# Side-chain substitutions in a minibinder against a Streptomyces hydrogenase maturation protease

The starting design was a helical minibinder of 90 residues, modelled against a hydrogenase maturation protease from Streptomyces. All structures and binding effects described here were computed, and none was measured.

Target sequence: MSGRVVVVGVGNPLRGDDGAGPEVVEALRGRVPDDTVLVVSDGEPARMLDLWRGADTVVVVEALHTRSARAGELHTLTPDEAGGHARGTASTHAFGLGECLALAEALDQLPPRLVVHAVEVADVELGAGLSEAVRTALPELIDRAATSVRQASD

Starting binder sequence: MKKEFKEIFKEAKKTMKEILKARKNKHPYLNLFFYMYMAAKAALEGDPEAIDYFLKKAEYMLKAEKKKGPFAKRAKKLYKKAKKLNKEKQ

Modelled complex:
Amino acid sequence: MSGRVVVVGVGNPLRGDDGAGPEVVEALRGRVPDDTVLVVSDGEPARMLDLWRGADTVVVVEALHTRSARAGELHTLTPDEAGGHARGTASTHAFGLGECLALAEALDQLPPRLVVHAVEVADVELGAGLSEAVRTALPELIDRAATSVRQASD
Amino acid sequence: MKKEFKEIFKEAKKTMKEILKARKNKHPYLNLFFYMYMAAKAALEGDPEAIDYFLKKAEYMLKAEKKKGPFAKRAKKLYKKAKKLNKEKQ
């Protein structure tokens, strides 16, 4: 039996570029195996932990602010790298991925495989929609997420 | 002072594991003890800004949570202990 794969789009679809993760999750419907779990989350640590429990592979897709970032820049990160990037991030949602990873680690609940696909963003205002830079990067972000799912499923 | 924060660290972690096992846990209590765990960890690592940050998150959750019971009492007790220790350090 292949392990269960969960894709989590972290973000708020109503807050500009913070909607990138949710957009990717929606775009993956019909493009990944039917048994793939596709969910959107606000990143709350306990809620994220519930999503991860029992999964063999977790693919996280999120918007990321960095001080040296260019909007639209893509990163594929390990948990350690994502934890470093997420700390001190000016995120538009209440919780950072680093806190989610720390909780899972503290309880020995990290999934065997976890990968983060992130797009750097600048605009998270309500009602703005995706910026041109993020919209341009979105097809490749979707491809990276889909590839991670297929590799875990093969 | 490190001994007292180490006790908080251990109690918060133990309580998180109890909440996870109980299956009746509410996300606020798991997050609340997690933030207490992180505050204690920050204290042991010598990061006072992180202590303040995590205690504020714990305080907010403690004030918002209305449910009574053994986790609520333990949360209040642990939070007050951590807050007192943090104030004495400043």

The binder lay across a mostly helical surface of the target, where A46, A102, L103, A106 and L107 formed a nonpolar patch bordered by charged residues. The binder's second helix supplied most of the contacts. Its L30, F34, Y37 and M38 rested on the patch, while its H27 and N31 hydrogen-bonded to target D50 and E44, respectively. Binder Y35, joined by Y53 and K57 from the third helix, engaged target E99. From the first helix, binder L20 reached target R53, L107 and Q109.

Each design below was made from, and compared with, the best one found up to that point, called the working design. Substitutions always refer to the binder.

## The second helix and its neighbors

When F34M was introduced in design 1, the predicted complex was much weaker. Binder F34 had lain against target E99, A102 and L103, and with methionine in its place the binder could not be positioned reliably. Methionine is hydrophobic but slender and flexible, so the site probably needed the broad, rigid face of the ring. The starting design was retained.

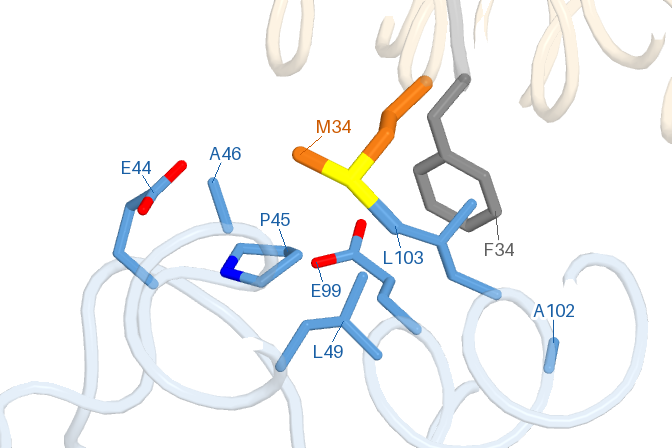
F34M near target E99, A102 and L103, with the old side chain in gray, the new one in orange and target residues in blue. These views use one predicted model apiece and draw its polar contacts as dashes; the text goes by what most predictions agree on, which may be fewer bonds.

Relative to the working design, H27F and Y35K in design 2 weakened the predicted association. Phenylalanine at position 27 still touched target A46 and D50, but lacked the histidine's hydrogen bond to D50 and its contact with target R47. Lysine at position 35 replaced a hydrogen bond to target E99 with a salt bridge, while binder Y53 and K57 let go of that glutamate. A further salt bridge, from binder K17 to target D108, did not make up the difference. Neither substitution was kept, and their separate effects remained unknown.

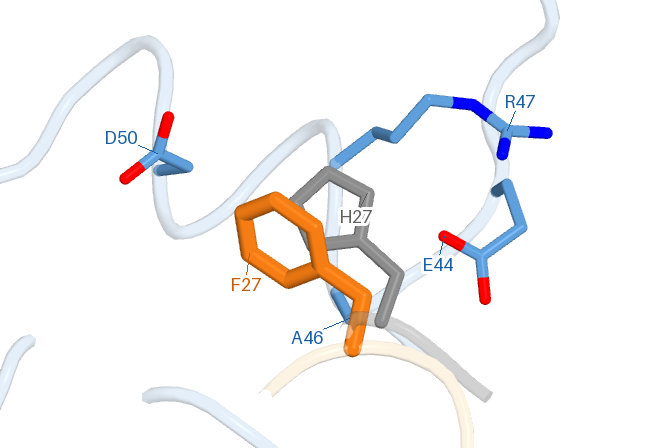
H27F beside target A46, R47 and D50.

Design 3, the variant with M16W and F34I, lost much of its predicted affinity and had no dependable binding geometry. Binder M16, in the first helix, had only grazed target L103, A106 and L107. Tryptophan may have crowded that space, or branched isoleucine may have failed to cover the surface vacated by F34. Both substitutions were discarded.

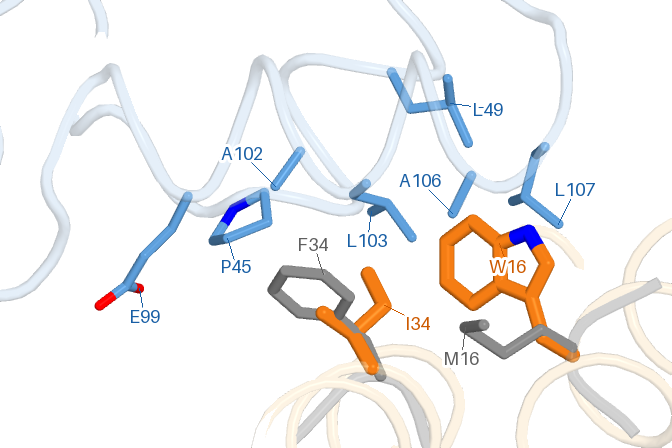
F34I and M16W, with the variant laid onto the earlier design's pose, near target A102, L103, A106 and L107.

Design 4 carried N31R, and its predicted binding deteriorated sharply. Binder N31 had hydrogen-bonded to both target E44 and the backbone of target A46. Arginine might seem a natural partner for a glutamate, but it kept neither bond and lay against target F95 instead. Binder Y53 and K57 also lost target E99. The short amide apparently fitted a geometry that the long, charged side chain could not, so asparagine stayed.

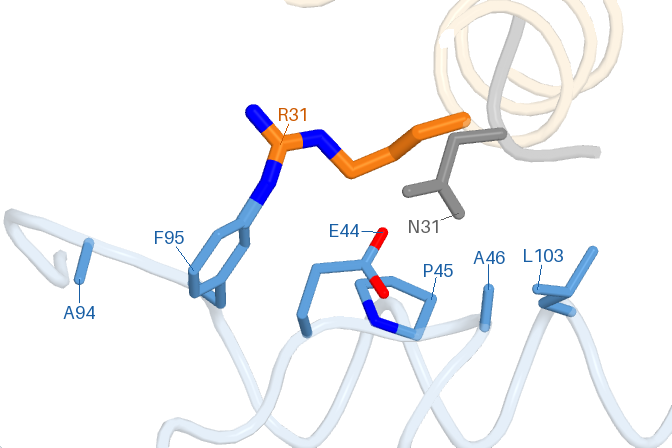
N31R among target E44, A46 and F95.

Adding P28D in design 5 was predicted to make binding tighter. Binder P28, early in the second helix, had made no lasting contact with the target. The aspartate sat near target E44, a pairing of like charges that does not explain the gain. Elsewhere, binder M16 settled against target L107 and binder N31 against target A46. Aspartate often suits the start of a helix, so it may have acted indirectly by adjusting how the binder sat. This became the working design.

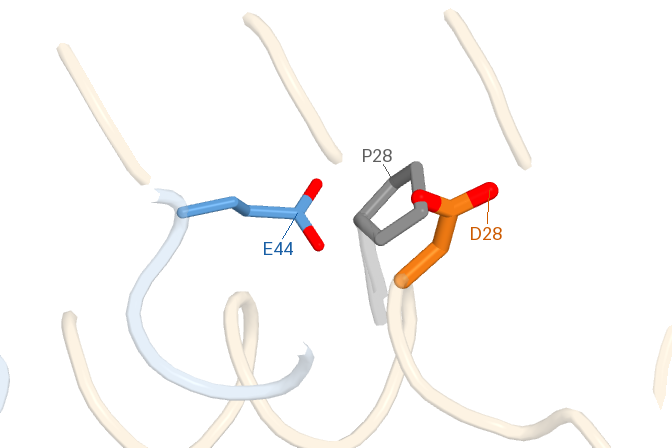
P28D and target E44.

When F34Y was introduced in design 6, the modelled complex was far weaker, and no reliable placement emerged. Tyrosine preserved the ring that had met target E99, A102 and L103 and added only a hydroxyl group. Aromatic character alone was therefore insufficient. The hydroxyl probably lacked either room or a hydrogen-bonding partner, and phenylalanine was retained.

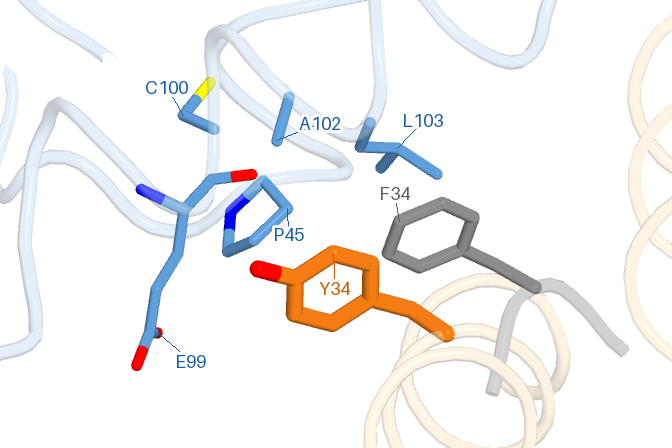
F34Y near target E99, A102 and L103.

## The rim of the nonpolar patch

In design 7, N31V and Y35H together greatly weakened the predicted association. Valine could not reproduce the asparagine's hydrogen bonds to target E44 and A46, and histidine did not maintain the tyrosine's bond to target E99. Both new side chains lay against target F95, and binder K57 lost its salt bridge. As with N31R, contact with F95 seemed a poor exchange for the polar network, although here the blame could not be divided. Neither substitution was carried forward.

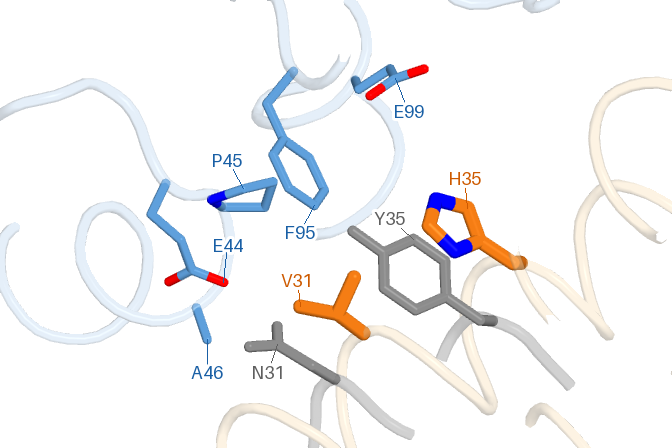
N31V and Y35H near target E44, A46, F95 and E99.

The K57Y variant, design 8, lost predicted affinity. Lysine in the binder's third helix had formed a salt bridge with target E99, whereas tyrosine merely brushed target H93 and A94. Because this substitution stood alone, it suggested that the positive charge beside E99 was useful. Lysine was kept.

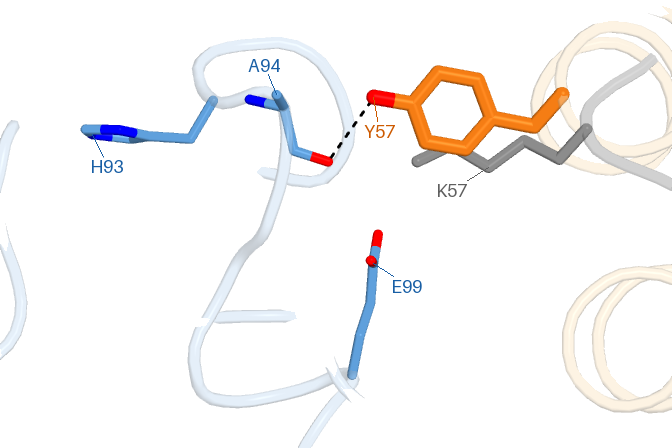
K57Y near target H93, A94 and E99.

For design 9, with H27Y and F34I, computed binding deteriorated severely. Histidine had touched target A46, R47 and D50, but tyrosine found no steady partner. The binder shifted, and its I34 met target P45, A46, F95 and L103, leaving target E99 and A102. The first helix gained contacts with target L103, A106 and L107, yet these evidently did not compensate for the rearrangement. The pair was dropped.

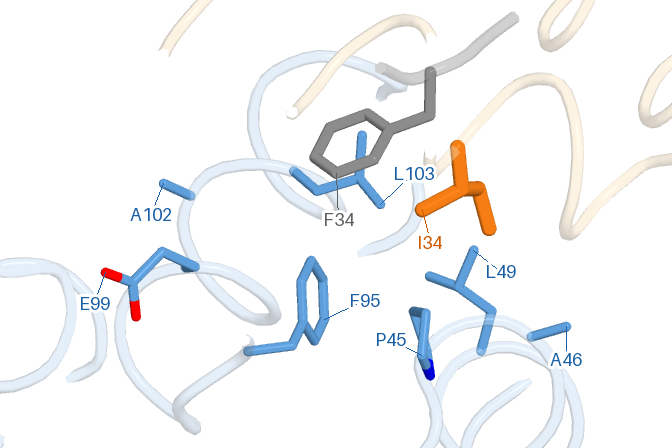
F34I among target P45, A46, F95 and L103.

## The first helix, the adjoining loop and the patch

Adding L20Q in design 10 was predicted to leave binding about the same. Leucine had rested against target R53, L107 and Q109. Glutamine gave up R53 but still touched L107 and formed a hydrogen bond with Q109. At this partly polar edge, the new bond plausibly balanced the lost contact. With no clear gain, the working design kept leucine.

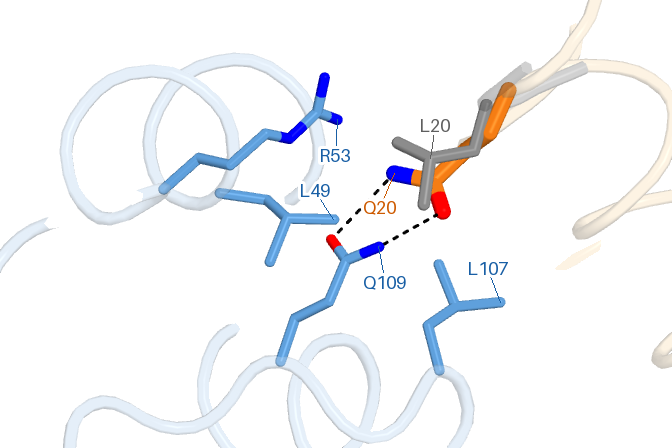
L20Q beside target R53, L107 and Q109.

When K13M and L30T were introduced in design 11, the predicted complex was much weaker. Methionine at position 13 made firmer contact with target A106 than lysine had. However, the smaller, more polar threonine at position 30 touched target A46 without reaching target L103 as leucine had done. Binder Y35 also lost its bond to target E99, and binder M38 left target A102. Poorer coverage of the patch was a plausible cause, though L30T was not tested alone. Both substitutions were set aside.

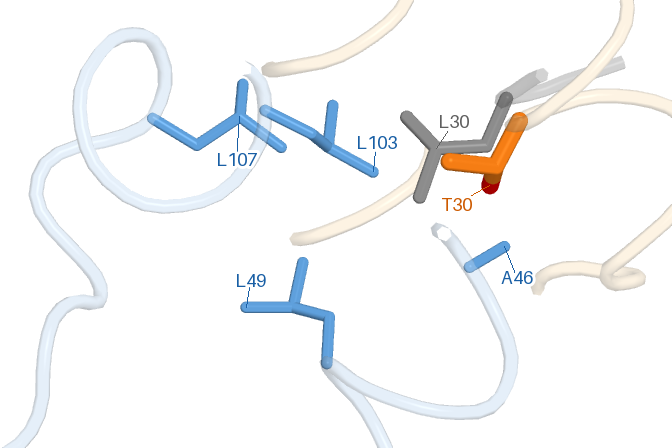
L30T near target A46, L103 and L107.

Relative to the working design, K13R and L20K in design 12 weakened the computed association. Arginine at position 13, like the original lysine, scarcely reached target A106. Lysine at position 20 left target L107 and Q109 to lie against target L49 and form a salt bridge with target D50, which also brought it near the positive target R53. Repulsion and the loss of L107 may have outweighed the new ion pair. The working design was unchanged.

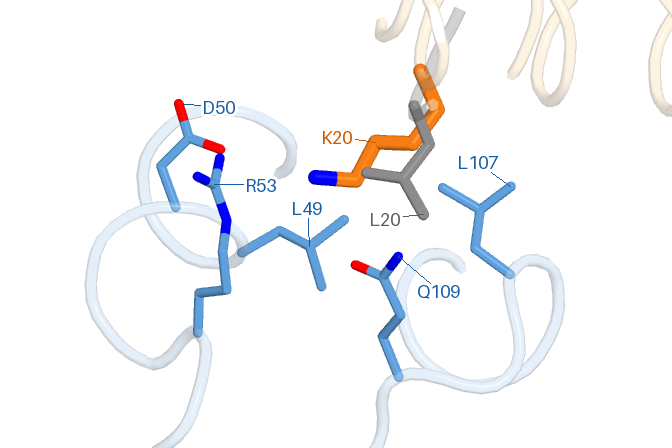
L20K among target L49, D50 and R53.

Design 13, the L20N and F34Q variant, suffered a large loss of predicted affinity. Asparagine hydrogen-bonded to target Q109, as glutamine had at position 20, but did not reach target L107. Glutamine at position 34 retained only target L103 from the ring's former partners. The binder moved, and its H27 and L30 came away from target A46. Placing polar amides over nonpolar surface probably cost more than the new hydrogen bonds returned, and neither substitution was kept.

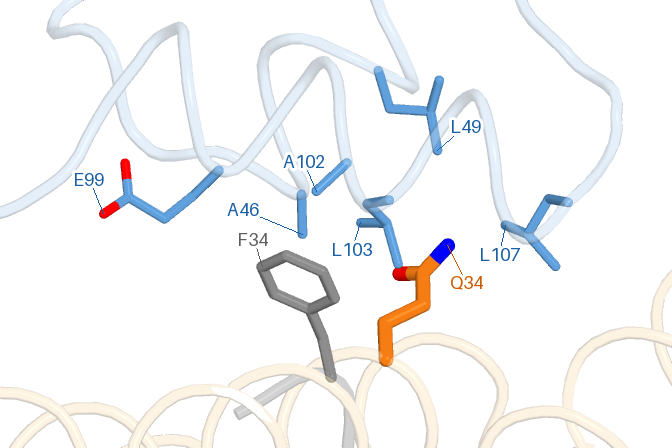
F34Q near target E99, A102 and L103.

With N25M and L30M in design 14, predicted binding improved. Binder N25, in the loop before the second helix, had no regular contact with the target, whereas methionine there reached target A46, L49 and D50. Methionine at position 30 preserved leucine's contacts with target A46 and L103 and extended to target L107. Long, flexible, nonpolar side chains apparently suited this surface, although the gain could not be assigned to either one. Both entered the working design.

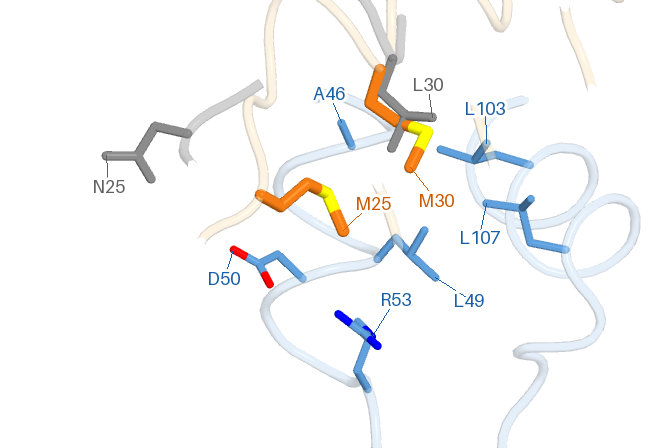
L30M and N25M against target A46, L49, D50, L103 and L107.

Adding L20E and Y53F in design 15 was predicted to make binding weaker. Glutamate formed a salt bridge with target R53 and still touched target L107 and Q109, but the backbone hydrogen bond from position 20 to R53 was gone. Removing the hydroxyl of binder Y53 eliminated its hydrogen bond to target E99. Binder M25 also withdrew from target A46 and L49. These losses apparently exceeded the benefit of the salt bridge, and the pair was not retained.

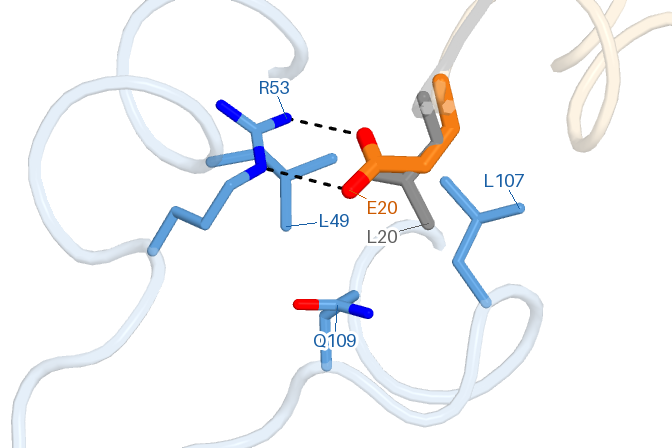
L20E beside target R53, L107 and Q109.

When M16I and H27F were introduced in design 16, the predicted complex was far weaker and its arrangement could not be established. Binder M16 had been resting on target L107, and binder H27 had hydrogen-bonded to target D50. The shorter isoleucine may have missed L107, while phenylalanine could not make that bond, but the causes could not be separated. Both substitutions were discarded.

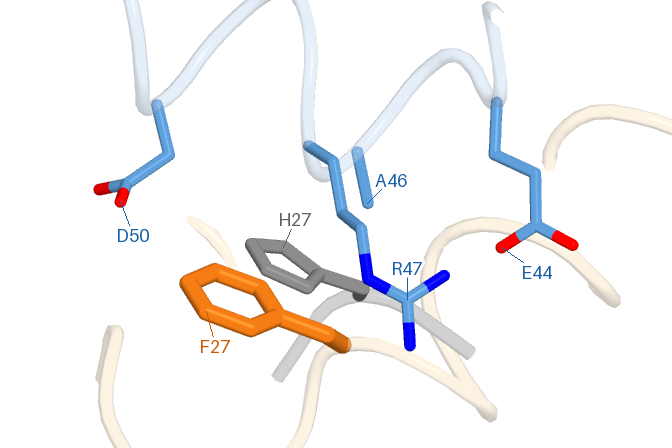
H27F near target A46, R47 and D50.

In design 17, F34E and F54M greatly weakened the predicted association, again leaving no trustworthy placement. Glutamate would have put a negative charge against nonpolar surface and beside target E99, which binder F54 in the third helix had only skimmed. Given the other results at position 34, losing that ring was the likelier cause, though F54M was not tested separately. Neither was kept.

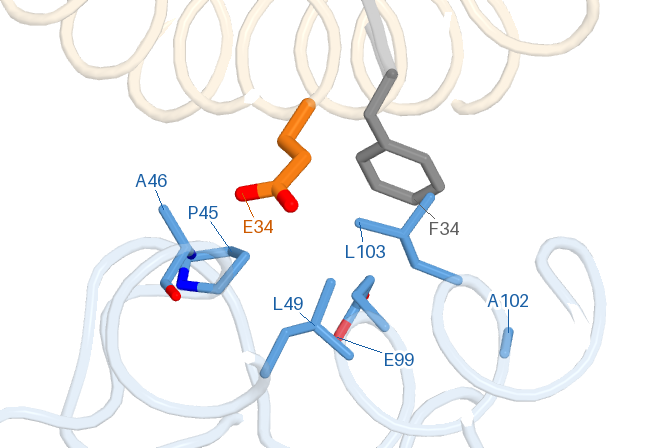
F34E near target E99, A102 and L103.

## The interface as a whole

The best design overall was design 14, which carried N25M, P28D and L30M. It was predicted to bind far better than the starting design, and its interface was modelled with confidence.

Final binder sequence: MKKEFKEIFKEAKKTMKEILKARKMKHDYMNLFFYMYMAAKAALEGDPEAIDYFLKKAEYMLKAEKKKGPFAKRAKKLYKKAKKLNKEKQ

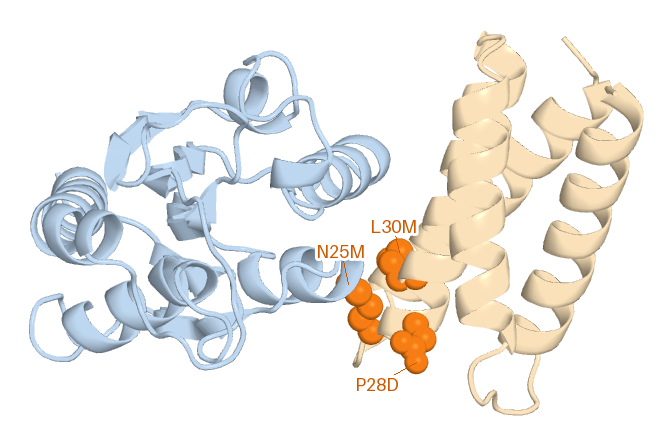
The whole final complex, with the target in pale blue, the binder in pale orange and side chains that differ from the start as orange spheres.

The predictions favored a binder that covered the target's nonpolar patch closely. Phenylalanine at binder position 34, against target A102 and L103, appeared central: every design that replaced it fared far worse, including the single substitutions to methionine and tyrosine. Methionines at binder positions 25 and 30 were favored as a pair, spanning target A46, L49, L103 and L107, with binder M16 and Y37 covering target L107 and A106. Binder position 20 accepted leucine or glutamine, both of which reached L107.

Around the patch, the predictions favored well-placed polar groups: binder N31 for target E44 and the A46 backbone, binder H27 for target D50, and binder Y35, Y53 and K57 for target E99. Single substitutions supported N31 and K57, while the evidence for the others came from paired changes. Aspartate was favored at binder position 28, for reasons the contacts left unclear. The changes to avoid were replacing F34, shortening the nonpolar side chain at position 30, and giving up established polar contacts, even when a new salt bridge was gained in exchange.